# Mutating a minibinder against UPF0102 protein C5B51_29685

The starting design was an 82-residue helical minibinder modelled against UPF0102 protein C5B51_29685 from Terriglobia. Every structure and binding outcome here was computed, and none was measured.

Target sequence: MIGLVYRAADALRRRRLAADHGRWGEDLAHRYLRKHGCTVVARRYRPNSGGGEIDVIAWQGKTLIFVEVKTRATAEFGAPERAVDVEKQQHLTRAGRDYARRASIDWGQVRFDIVSIVLEKPVRIEWIQDAFRPAFGAGSGYTAGHPSQ

Starting binder sequence: SEKKEELEKLREYLKDLLLDILNDALNKDGDPKKGFKVMIEANKDLTFKELKKMAEKYAKEFGNPDLKELAKIVQMAIKVEN

Predicted complex (target, then binder):
């Protein structure tokens, strides 16, 4: 009975989410990206050198996306979060370069995205692709959209 | 057929659950090269038998009770598949 397998799997999934409410936004983003054709390869990636944390790393075709997940309880706090401030951009860029280097992924294949989630009924999800490009000042010698080699 | 399509949807759901549990376990391990390789392998178009094998392998490697429970759930799906 397929229904019994679903019920057992749902029970396991719900227990995991209940144990860590901070994961709800990331779980929603993970499932949303997979439903829209992405392959998630990491969550909460922290470079060994320290610095920022990347919420989700995924492939969209041949593009590796580094995703910042922004979750809010309601939309009452004003405009949706569609931008990442310069300091956060620098942290994400450093973490993304570390991941790409360690995983032997060409930096020319990367993109930085935002998944914005408002926890209302129904849940509202917006995927902002190419939310920012790595700053030259942070890395020098890198050109957005063009690999250095 | 409708039954074949239902089994394919179930397999994808169980794969998603495997990916979620594996990602948490790999983050605690702290080795991104290992994590990258494992997640690529888990994202392949795996049969129920291959999903079970992966869940069992990493349940043992990480001492992870959720992976052990998932392996039992996938075994239930194998029995339904016939």
């Amino acid at each position: 009975m397929i229904g019994l397998v679903y019920r057992a799997a749902d029970a396991l999934r719900r227990r995991r989410l209940a144990a860590d409410h901070g994961r709800w936004g990331e779980d929603l983003a993970h499932r949303y990206l997979r439903k829209h054709g992405c392959t998630v390869v990491a969550r909460r990636y922290r470079p060994n050198s320290g610095g920022g944390e990347i919420d989700v790393i995924a492939w969209q075709g041949k593009t590796l996306i580094f995703v910042e997940v922004k979750t809010r309880a309601t939309a009452e706090f004003g405009a949706p979060e569609r931008a990442v401030d310069v300091e956060k951009q620098q942290h994400l860029t450093r973490a993304g370069r570390d991941y790409a280097r360690r995983a032997s992924i060409d930096w020319g294949q990367v993109r930085f995205d935002i998944v914005s989630i408002v926890l209302e009924k129904p849940v509202r999800i917006e995927w902002i692709q190419d939310a920012f490009r790595p700053a030259f000042g942070a890395g020098s010698g890198y050109t957005a959209g063009h690999p250095s080699q | 057929s409708e039954k074949k399509e239902e089994l394919e949807k179930l397999r994808e759901y169980l794969k998603d659950l495997l990916l979620d549990i594996l990602n948490d376990a790999l983050n605690k391990d702290g080795d991104p090269k290992k994590g990258f390789k494992v997640m690529i392998e888990a994202n392949k178009d795996l049969t129920f038998k291959e999903l079970k094998k992966m869940a069992e392998k990493y349940a043992k490697e990480f001492g992870n009770p959720d992976l052990k429970e998932l392996a039992k759930i996938v075994q239930m799906a194998i029995k339904v598949e016939n």

Binder helices 1 and 4 lay along the target's N-terminal helix, where the binder's L7, L10, L17, I73, M76 and V80 met a mostly nonpolar face. Its D16, D20, D24, D66 and E69 formed salt bridges with target arginines, while its N23 and N27 hydrogen-bonded to the backbone of target R43. On helix 2, M39 and N43 met the target strand at T39 to V41, and P32 and F36 reached target Y99, R102 and A103.

In each round, a script mutated the best binder so far, called the incumbent. Mutations were carried forward only when they improved on it.

## Round 1

With Y13→Q/M39→S present, the binder's predicted hold on the target loosened. On helix 1, Y13 had rested against target Y6, A9 and R13 and hydrogen-bonded to D10 and R13, whereas glutamine kept only the Y6 contact. On helix 2, S39 still touched target V41 and added a hydrogen bond to its backbone. Losing the broad tyrosine ring was a plausible cause, although neither mutation was isolated.

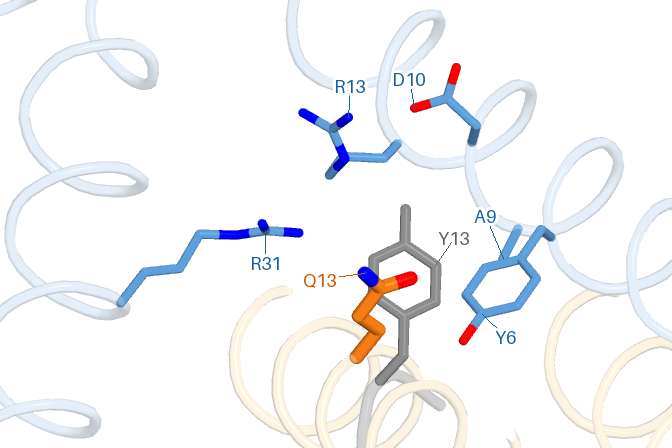
Y13→Q beside target Y6, A9, D10 and R13, with the old side chain gray, the new one orange and target residues blue. Each close-up shows one of several predicted models, with close polar atoms joined by dashes; some don't hold up in repeat predictions, and the text doesn't count them.

## Round 2

Carrying L17→V/I73→L, the binder was predicted to track the incumbent closely. The shorter valine on helix 1 only grazed target A9, L12 and R13, which L17 had met firmly. On helix 4, L73 kept target A8 and A9 but lost L12. This patch apparently tolerated some variation among aliphatic side chains. The starting design remained the incumbent.

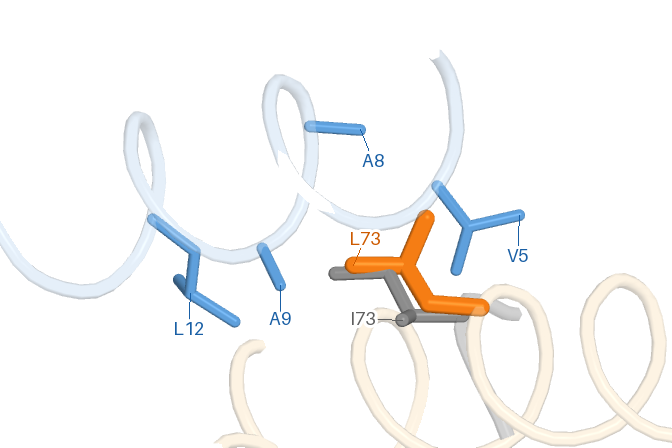
I73→L with target V5, A8, A9 and L12.

## Round 3

Relative to the incumbent, E12→Q/A77→V kept predicted affinity at baseline. Position 12 on helix 1 only brushed target R34 in either form. Valine on helix 4 made fuller contact with target V5 than alanine had, but binder V80 lost target I2, so the changes may have offset each other.

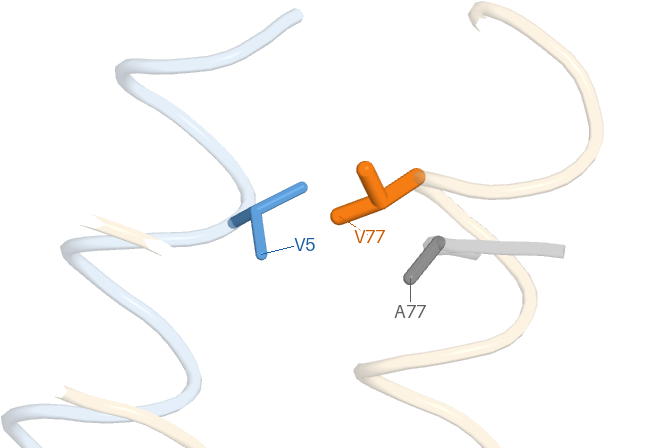
A77→V with target V5.

## Round 4

E6→S/N23→D, both on helix 1, left the binder gripping the target less tightly in the model. Position 6 remained marginal to target I2 and Y6. D23 kept the asparagine's contact with target R43 and its backbone hydrogen bond, and binder E12 gained a salt bridge to target R34. These contacts did not explain the decline.

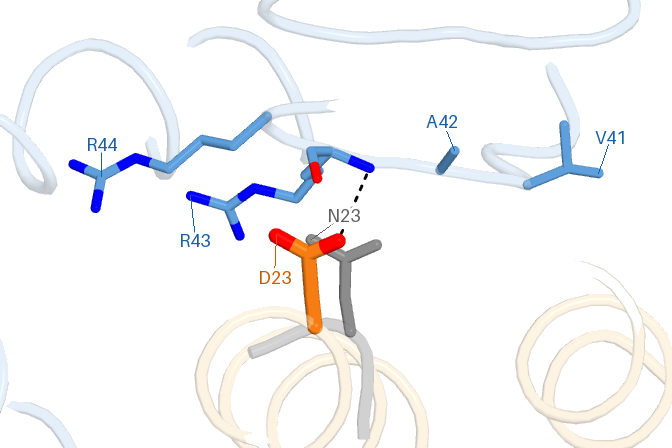
N23→D beside target V41 through R44.

## Round 5

With L10→Y/F36→Q present, the predicted hold tightened, and this variant became the incumbent. On helix 1, Y10 touched target I2 and Y6, giving up the leucine's V5 contact and backbone hydrogen bond to Y6. On helix 2, Q36 left the phenylalanine's partners, target Y99 and A103, for V41 and W59, and hydrogen-bonded to W59.

Binder P32 now reached target Y99 and A103, and binder G30 formed a backbone hydrogen bond to target R102. The slimmer, polar glutamine may have let this region settle closer, but the gain belonged to the pair.

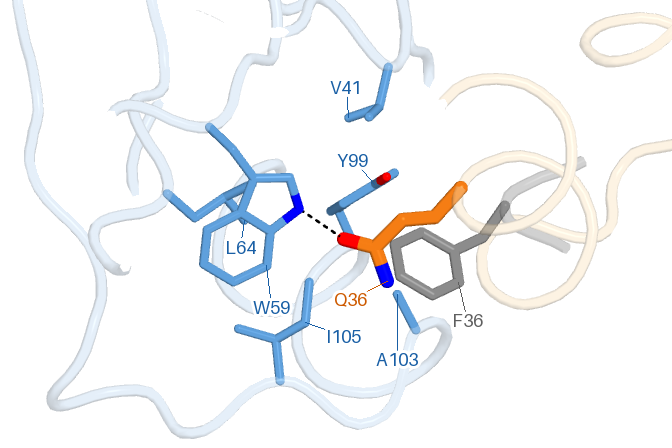
F36→Q among target V41, W59, Y99 and A103.

## Round 6

Carrying M76→K, the binder was expected to match the incumbent. The helix 4 methionine had covered target L4 and V5, while lysine only skimmed V5, and binder A77 lost its V5 contact. Binder Y10 gained contacts with target V5 and A9 and a hydrogen bond to the V5 backbone, which perhaps compensated.

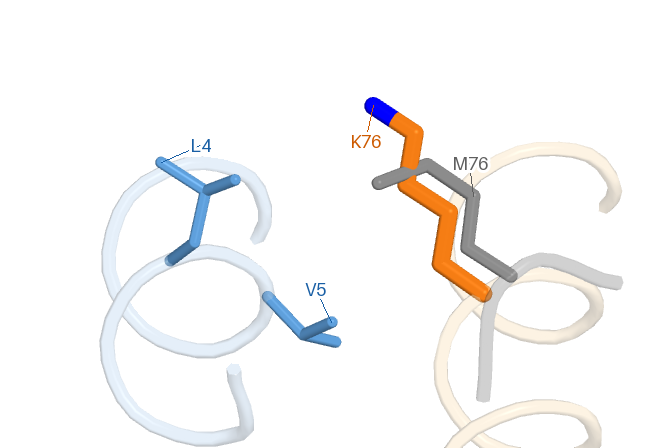
M76→K with target L4 and V5.

## Round 7

Against the incumbent, N43→V/I73→F lowered predicted affinity. V43 on helix 2 still touched target T39, and F73 still met target A8, A9 and L12. Nearby, binder M76 lost target L4, and binder Y10 shifted from target I2 toward V5. The bulky ring may have crowded the helices, or valine may have suited its site poorly, since it favors helices only weakly and has no polar group.

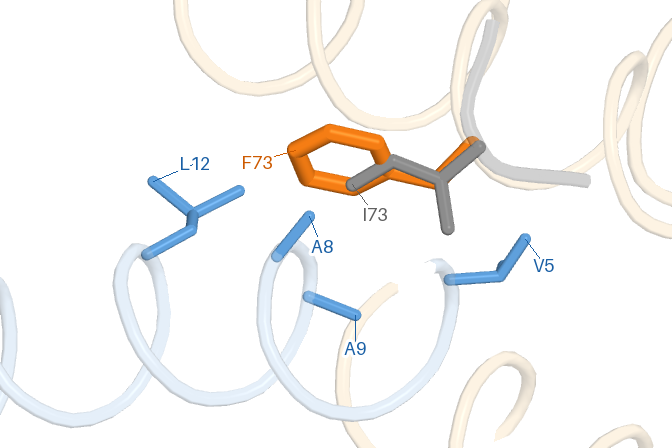
I73→F with target V5, A8, A9 and L12.

## Round 8

P32→M/Q36→F left the binder with weaker modelled binding. At the start of helix 2, proline had nestled among target Y45, Y99, R102 and A103, whereas methionine met N48 instead. F36 took over target Y99, R102 and A103 but gave up V41 and the hydrogen bond to W59. Binder G30 also lost its bond to target R102. Together, the mutations dismantled much of the arrangement formed in round 5.

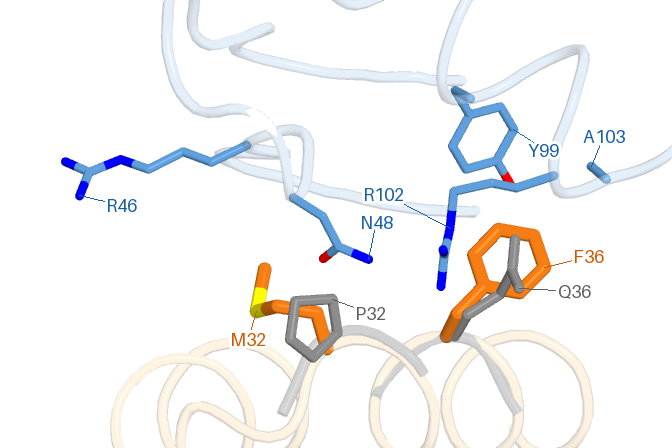
P32→M/Q36→F near target N48, Y99, R102 and A103, with the old binder laid onto the new pose.

## Round 9

With E69→Y present, the predicted hold stayed level. Tyrosine on helix 4 preserved the contact with target L12 but could not keep the glutamate's salt bridge to R15, and binder P32 lost target A103. The salt bridge therefore seemed dispensable.

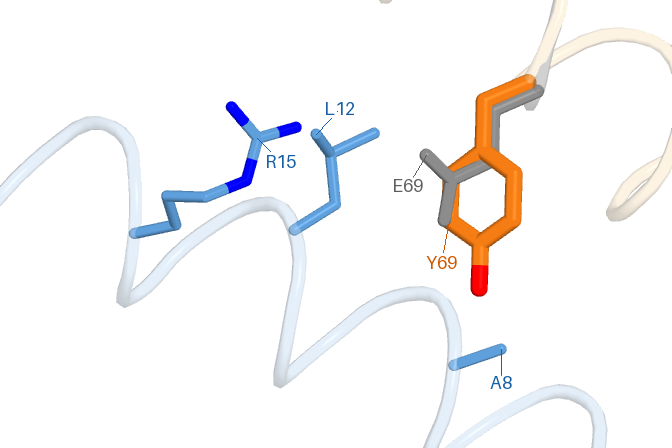
E69→Y with target A8, L12 and R15.

## Round 10

Carrying L19→M, the binder was predicted to outbind the incumbent, and it took that design's place. Leucine on helix 1 had only grazed target R34, while methionine settled against H30. As the sole mutation, it accounted for the gain, probably because its longer, unbranched side chain reached surface that leucine could not.

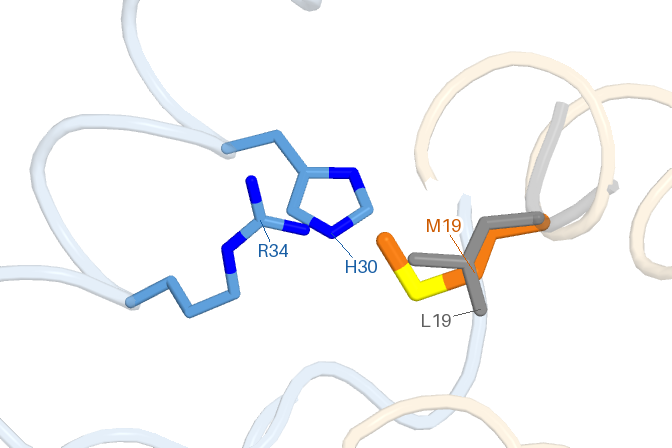
L19→M with target H30 and R34.

## Round 11

Relative to the incumbent, D16→S/D20→S reduced predicted affinity. On helix 1, D16 had formed salt bridges with target R31 and R34, and D20 with R16 and R23. The short, neutral serines made only glancing contact. Binder M19 also lost target H30, and binder N23 and N27 lost their bonds to the backbone of target R43. The acids, as a pair, appeared to anchor the helix on this positively charged surface.

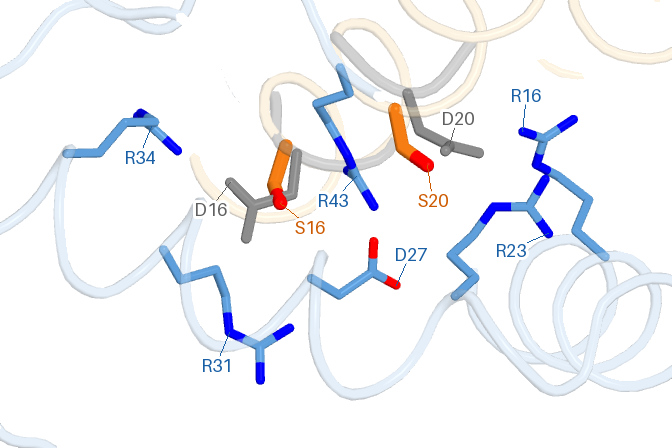
D16→S/D20→S facing target R16, R23, D27, R31, R34 and R43.

## Round 12

Y10→L/N23→F left the binder holding the target more tightly in the model, and it became the incumbent. The restored L10 regained target V5 and the backbone hydrogen bond to Y6. F23 gave up the asparagine's bond to the backbone of target R43 but spread across H30, V40, V41, A42 and R43. Binder Q36 added a hydrogen bond to target Y99. Burial of the aromatic ring was an attractive explanation, although the reversion at position 10 may also have contributed.

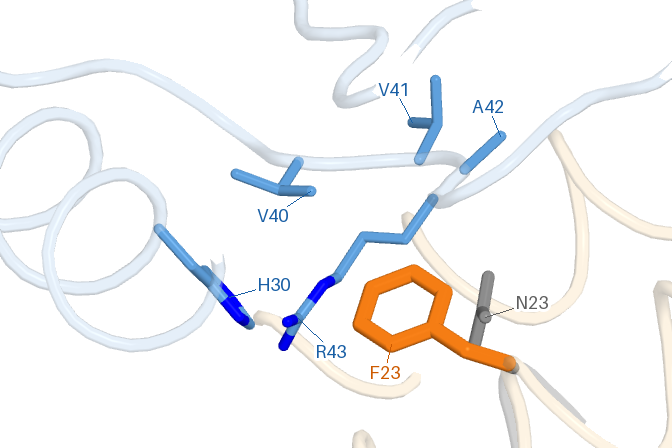
N23→F against target H30 and V40 through R43.

## Round 13

With I21→V/M39→A present, the predicted hold loosened. Both smaller side chains kept their partners, target R16 for helix 1 position 21 and target V41 for position 39. However, binder F23 lost target V40, and binder D20 exchanged its salt bridges to target R16 and R23 for others to R13, R31 and R43. Removing bulk may have let the binder shift in its seat.

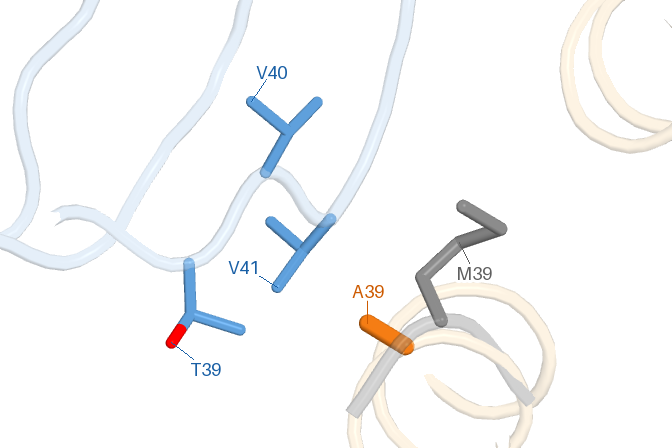
M39→A beside target T39, V40 and V41.

## Round 14

Carrying Q36→R/E69→Q, the binder was predicted to fall far short of the incumbent. R36 touched target V41 and W59 but lost the glutamine's hydrogen bonds to W59 and Y99. Q69 kept target L12 without the salt bridge to R15. Because that bridge had been expendable in round 9, suspicion fell mainly on the arginine, a long, charged residue in a largely nonpolar site, though it was not tested alone.

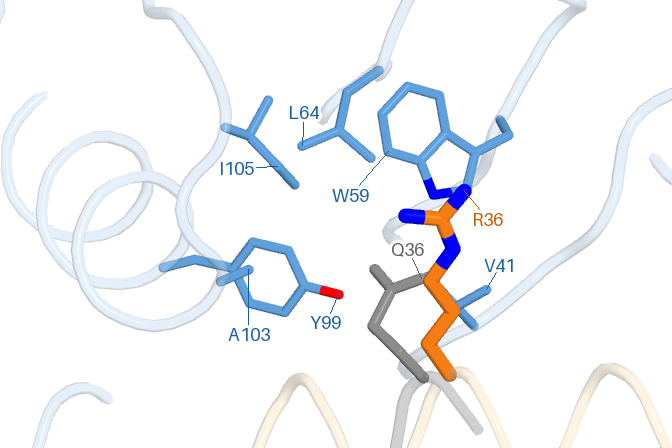
Q36→R among target V41, W59, L64, Y99 and I105.

## Round 15

Against the incumbent, L7→F/E69→R kept predicted affinity at baseline. F7 on helix 1 met target I2 as leucine had, and binder L10 now touched it too. R69 retained target L12 while placing a positive charge near R15. Even charge reversal was tolerated in this pair, again suggesting that the salt bridge mattered little.

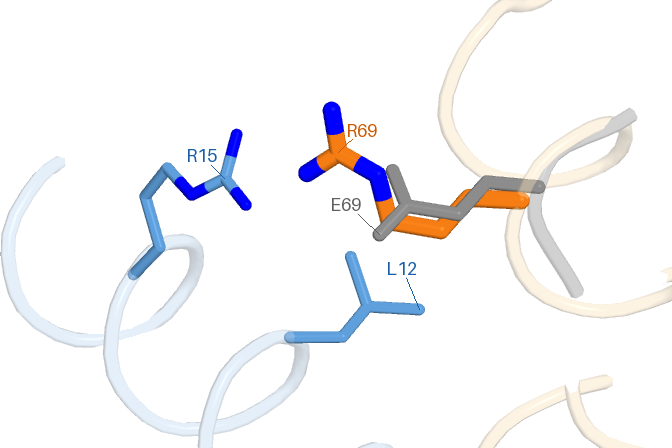
E69→R with target L12 and R15.

## Round 16

E6→I/N43→V left the binder with far weaker modelled binding. Isoleucine made firmer contact with target I2 than glutamate had, and V43 still touched target T39. Further away, binder D20 traded its salt bridges with target R16 and R23 for one with R43, and binder Q36 lost its packing against target Y99. N43→V had also featured in the round 7 decline, and replacement of E6 in that of round 4. The local contacts did not explain so large a loss.

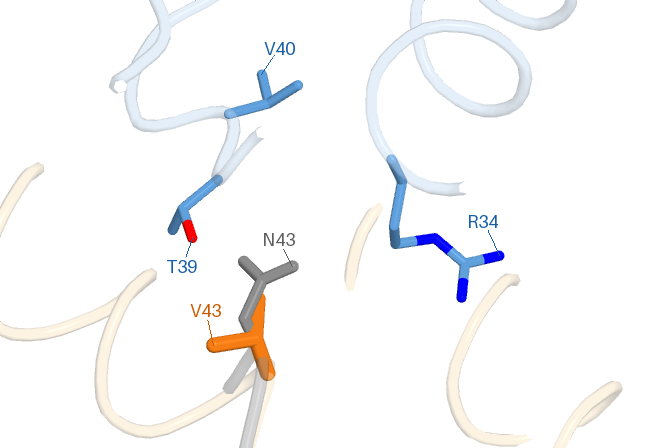
N43→V with target R34, T39 and V40.

## Round 17

With P32→Y present, the predicted hold was essentially unchanged. Tyrosine kept the proline's contacts with target Y45, Y99, R102 and A103. Binder K33 gained target A103 and S104, while binder M19 and Q36 lost packing against target R34 and Y99, respectively. The site accommodated a larger ring without evident benefit.

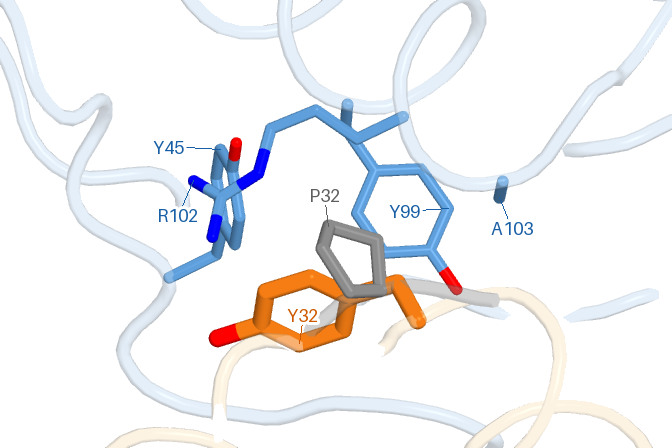
P32→Y among target Y45, Y99, R102 and A103.

## Round 18

Carrying K9→M, the binder was expected to track the incumbent closely. Both side chains at this helix 1 position only brushed target Y6, so the more hydrophobic methionine presumably found little surface to bury.

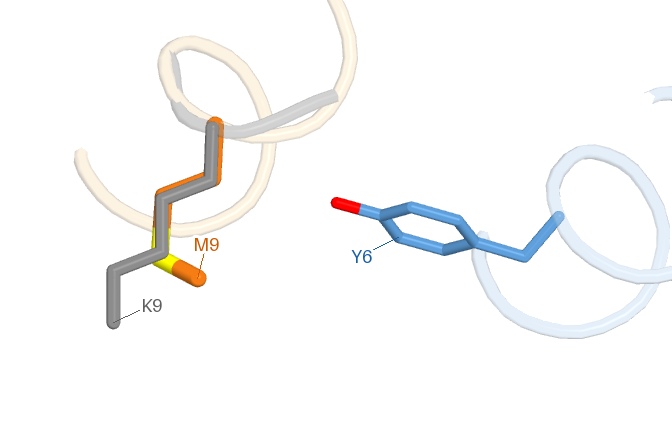
K9→M with target Y6.

## Round 19

Relative to the incumbent, L10→E/N43→G sharply lowered predicted affinity. L10 had lain against target V5 and Y6, and N43 against target T39. The variant could not be placed reliably on the target, so its contacts were unknown. A charge on a nonpolar face and a flexible glycine within helix 2 were both plausible liabilities.

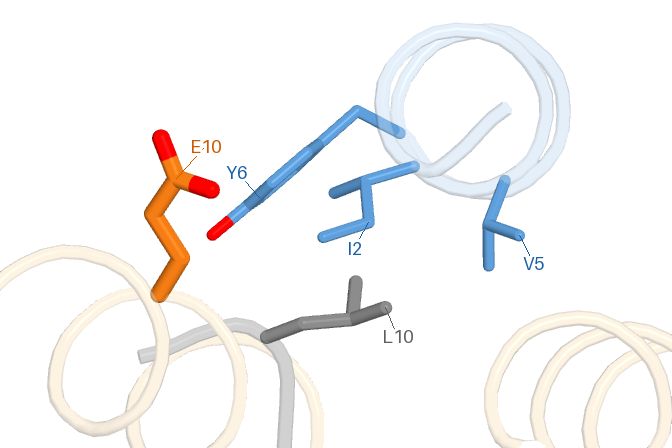
L10→E near target I2, V5 and Y6, with the variant laid onto the earlier design's pose.

## The best design

The round 12 variant was the best overall. It had a confidently modelled interface and was predicted to bind far better than the start, from which it differed by L19→M/N23→F/F36→Q. In this complex, binder M19 lay against target R34 rather than H30.

Final binder sequence: SEKKEELEKLREYLKDLLMDILFDALNKDGDPKKGQKVMIEANKDLTFKELKKMAEKYAKEFGNPDLKELAKIVQMAIKVEN

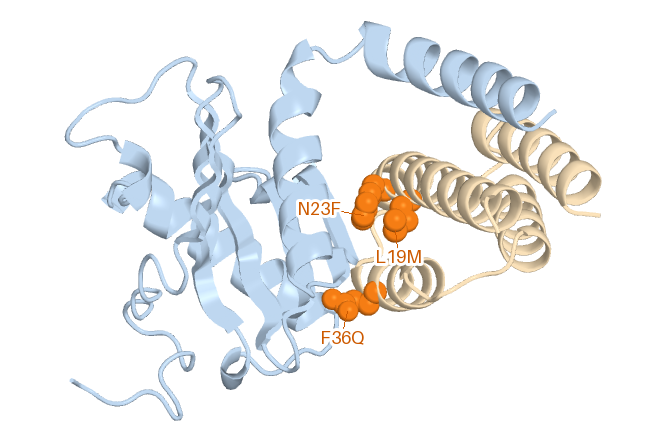
The final complex, with the target pale blue, the binder pale orange and side chains that differ from the start as orange spheres.

## What the target wants from a binder

The predictions favored a binder that combined nonpolar packing with acids facing the target's arginines. Along the target's N-terminal helix, they supported leucine at binder position 10, where tyrosine was also workable, tyrosine at 13, and aliphatic residues at 17 and 73. They favored aspartates at 16 and 20, facing target R34, R16 and R23.

Around target H30 and the neighboring strand, the preferred design had methionine at 19, phenylalanine at 23, methionine at 39 and asparagine at 43. Glutamine at 36 supplied hydrogen bonds to target W59 and Y99, beside proline or tyrosine at 32. Binder positions 7, 9, 12, 69, 76 and 77 tolerated the substitutions tried.

The predictions disfavored stripping both central acids, shrinking 13 or 21 together with 39, and placing arginine at 36, glutamate at 10, aspartate at 23, methionine at 32 or phenylalanine at 73. Every variant that replaced E6 or N43 also fared worse. All these losses came from paired mutations, so they count against individual residues only provisionally. Among the gains, only L19→M was isolated.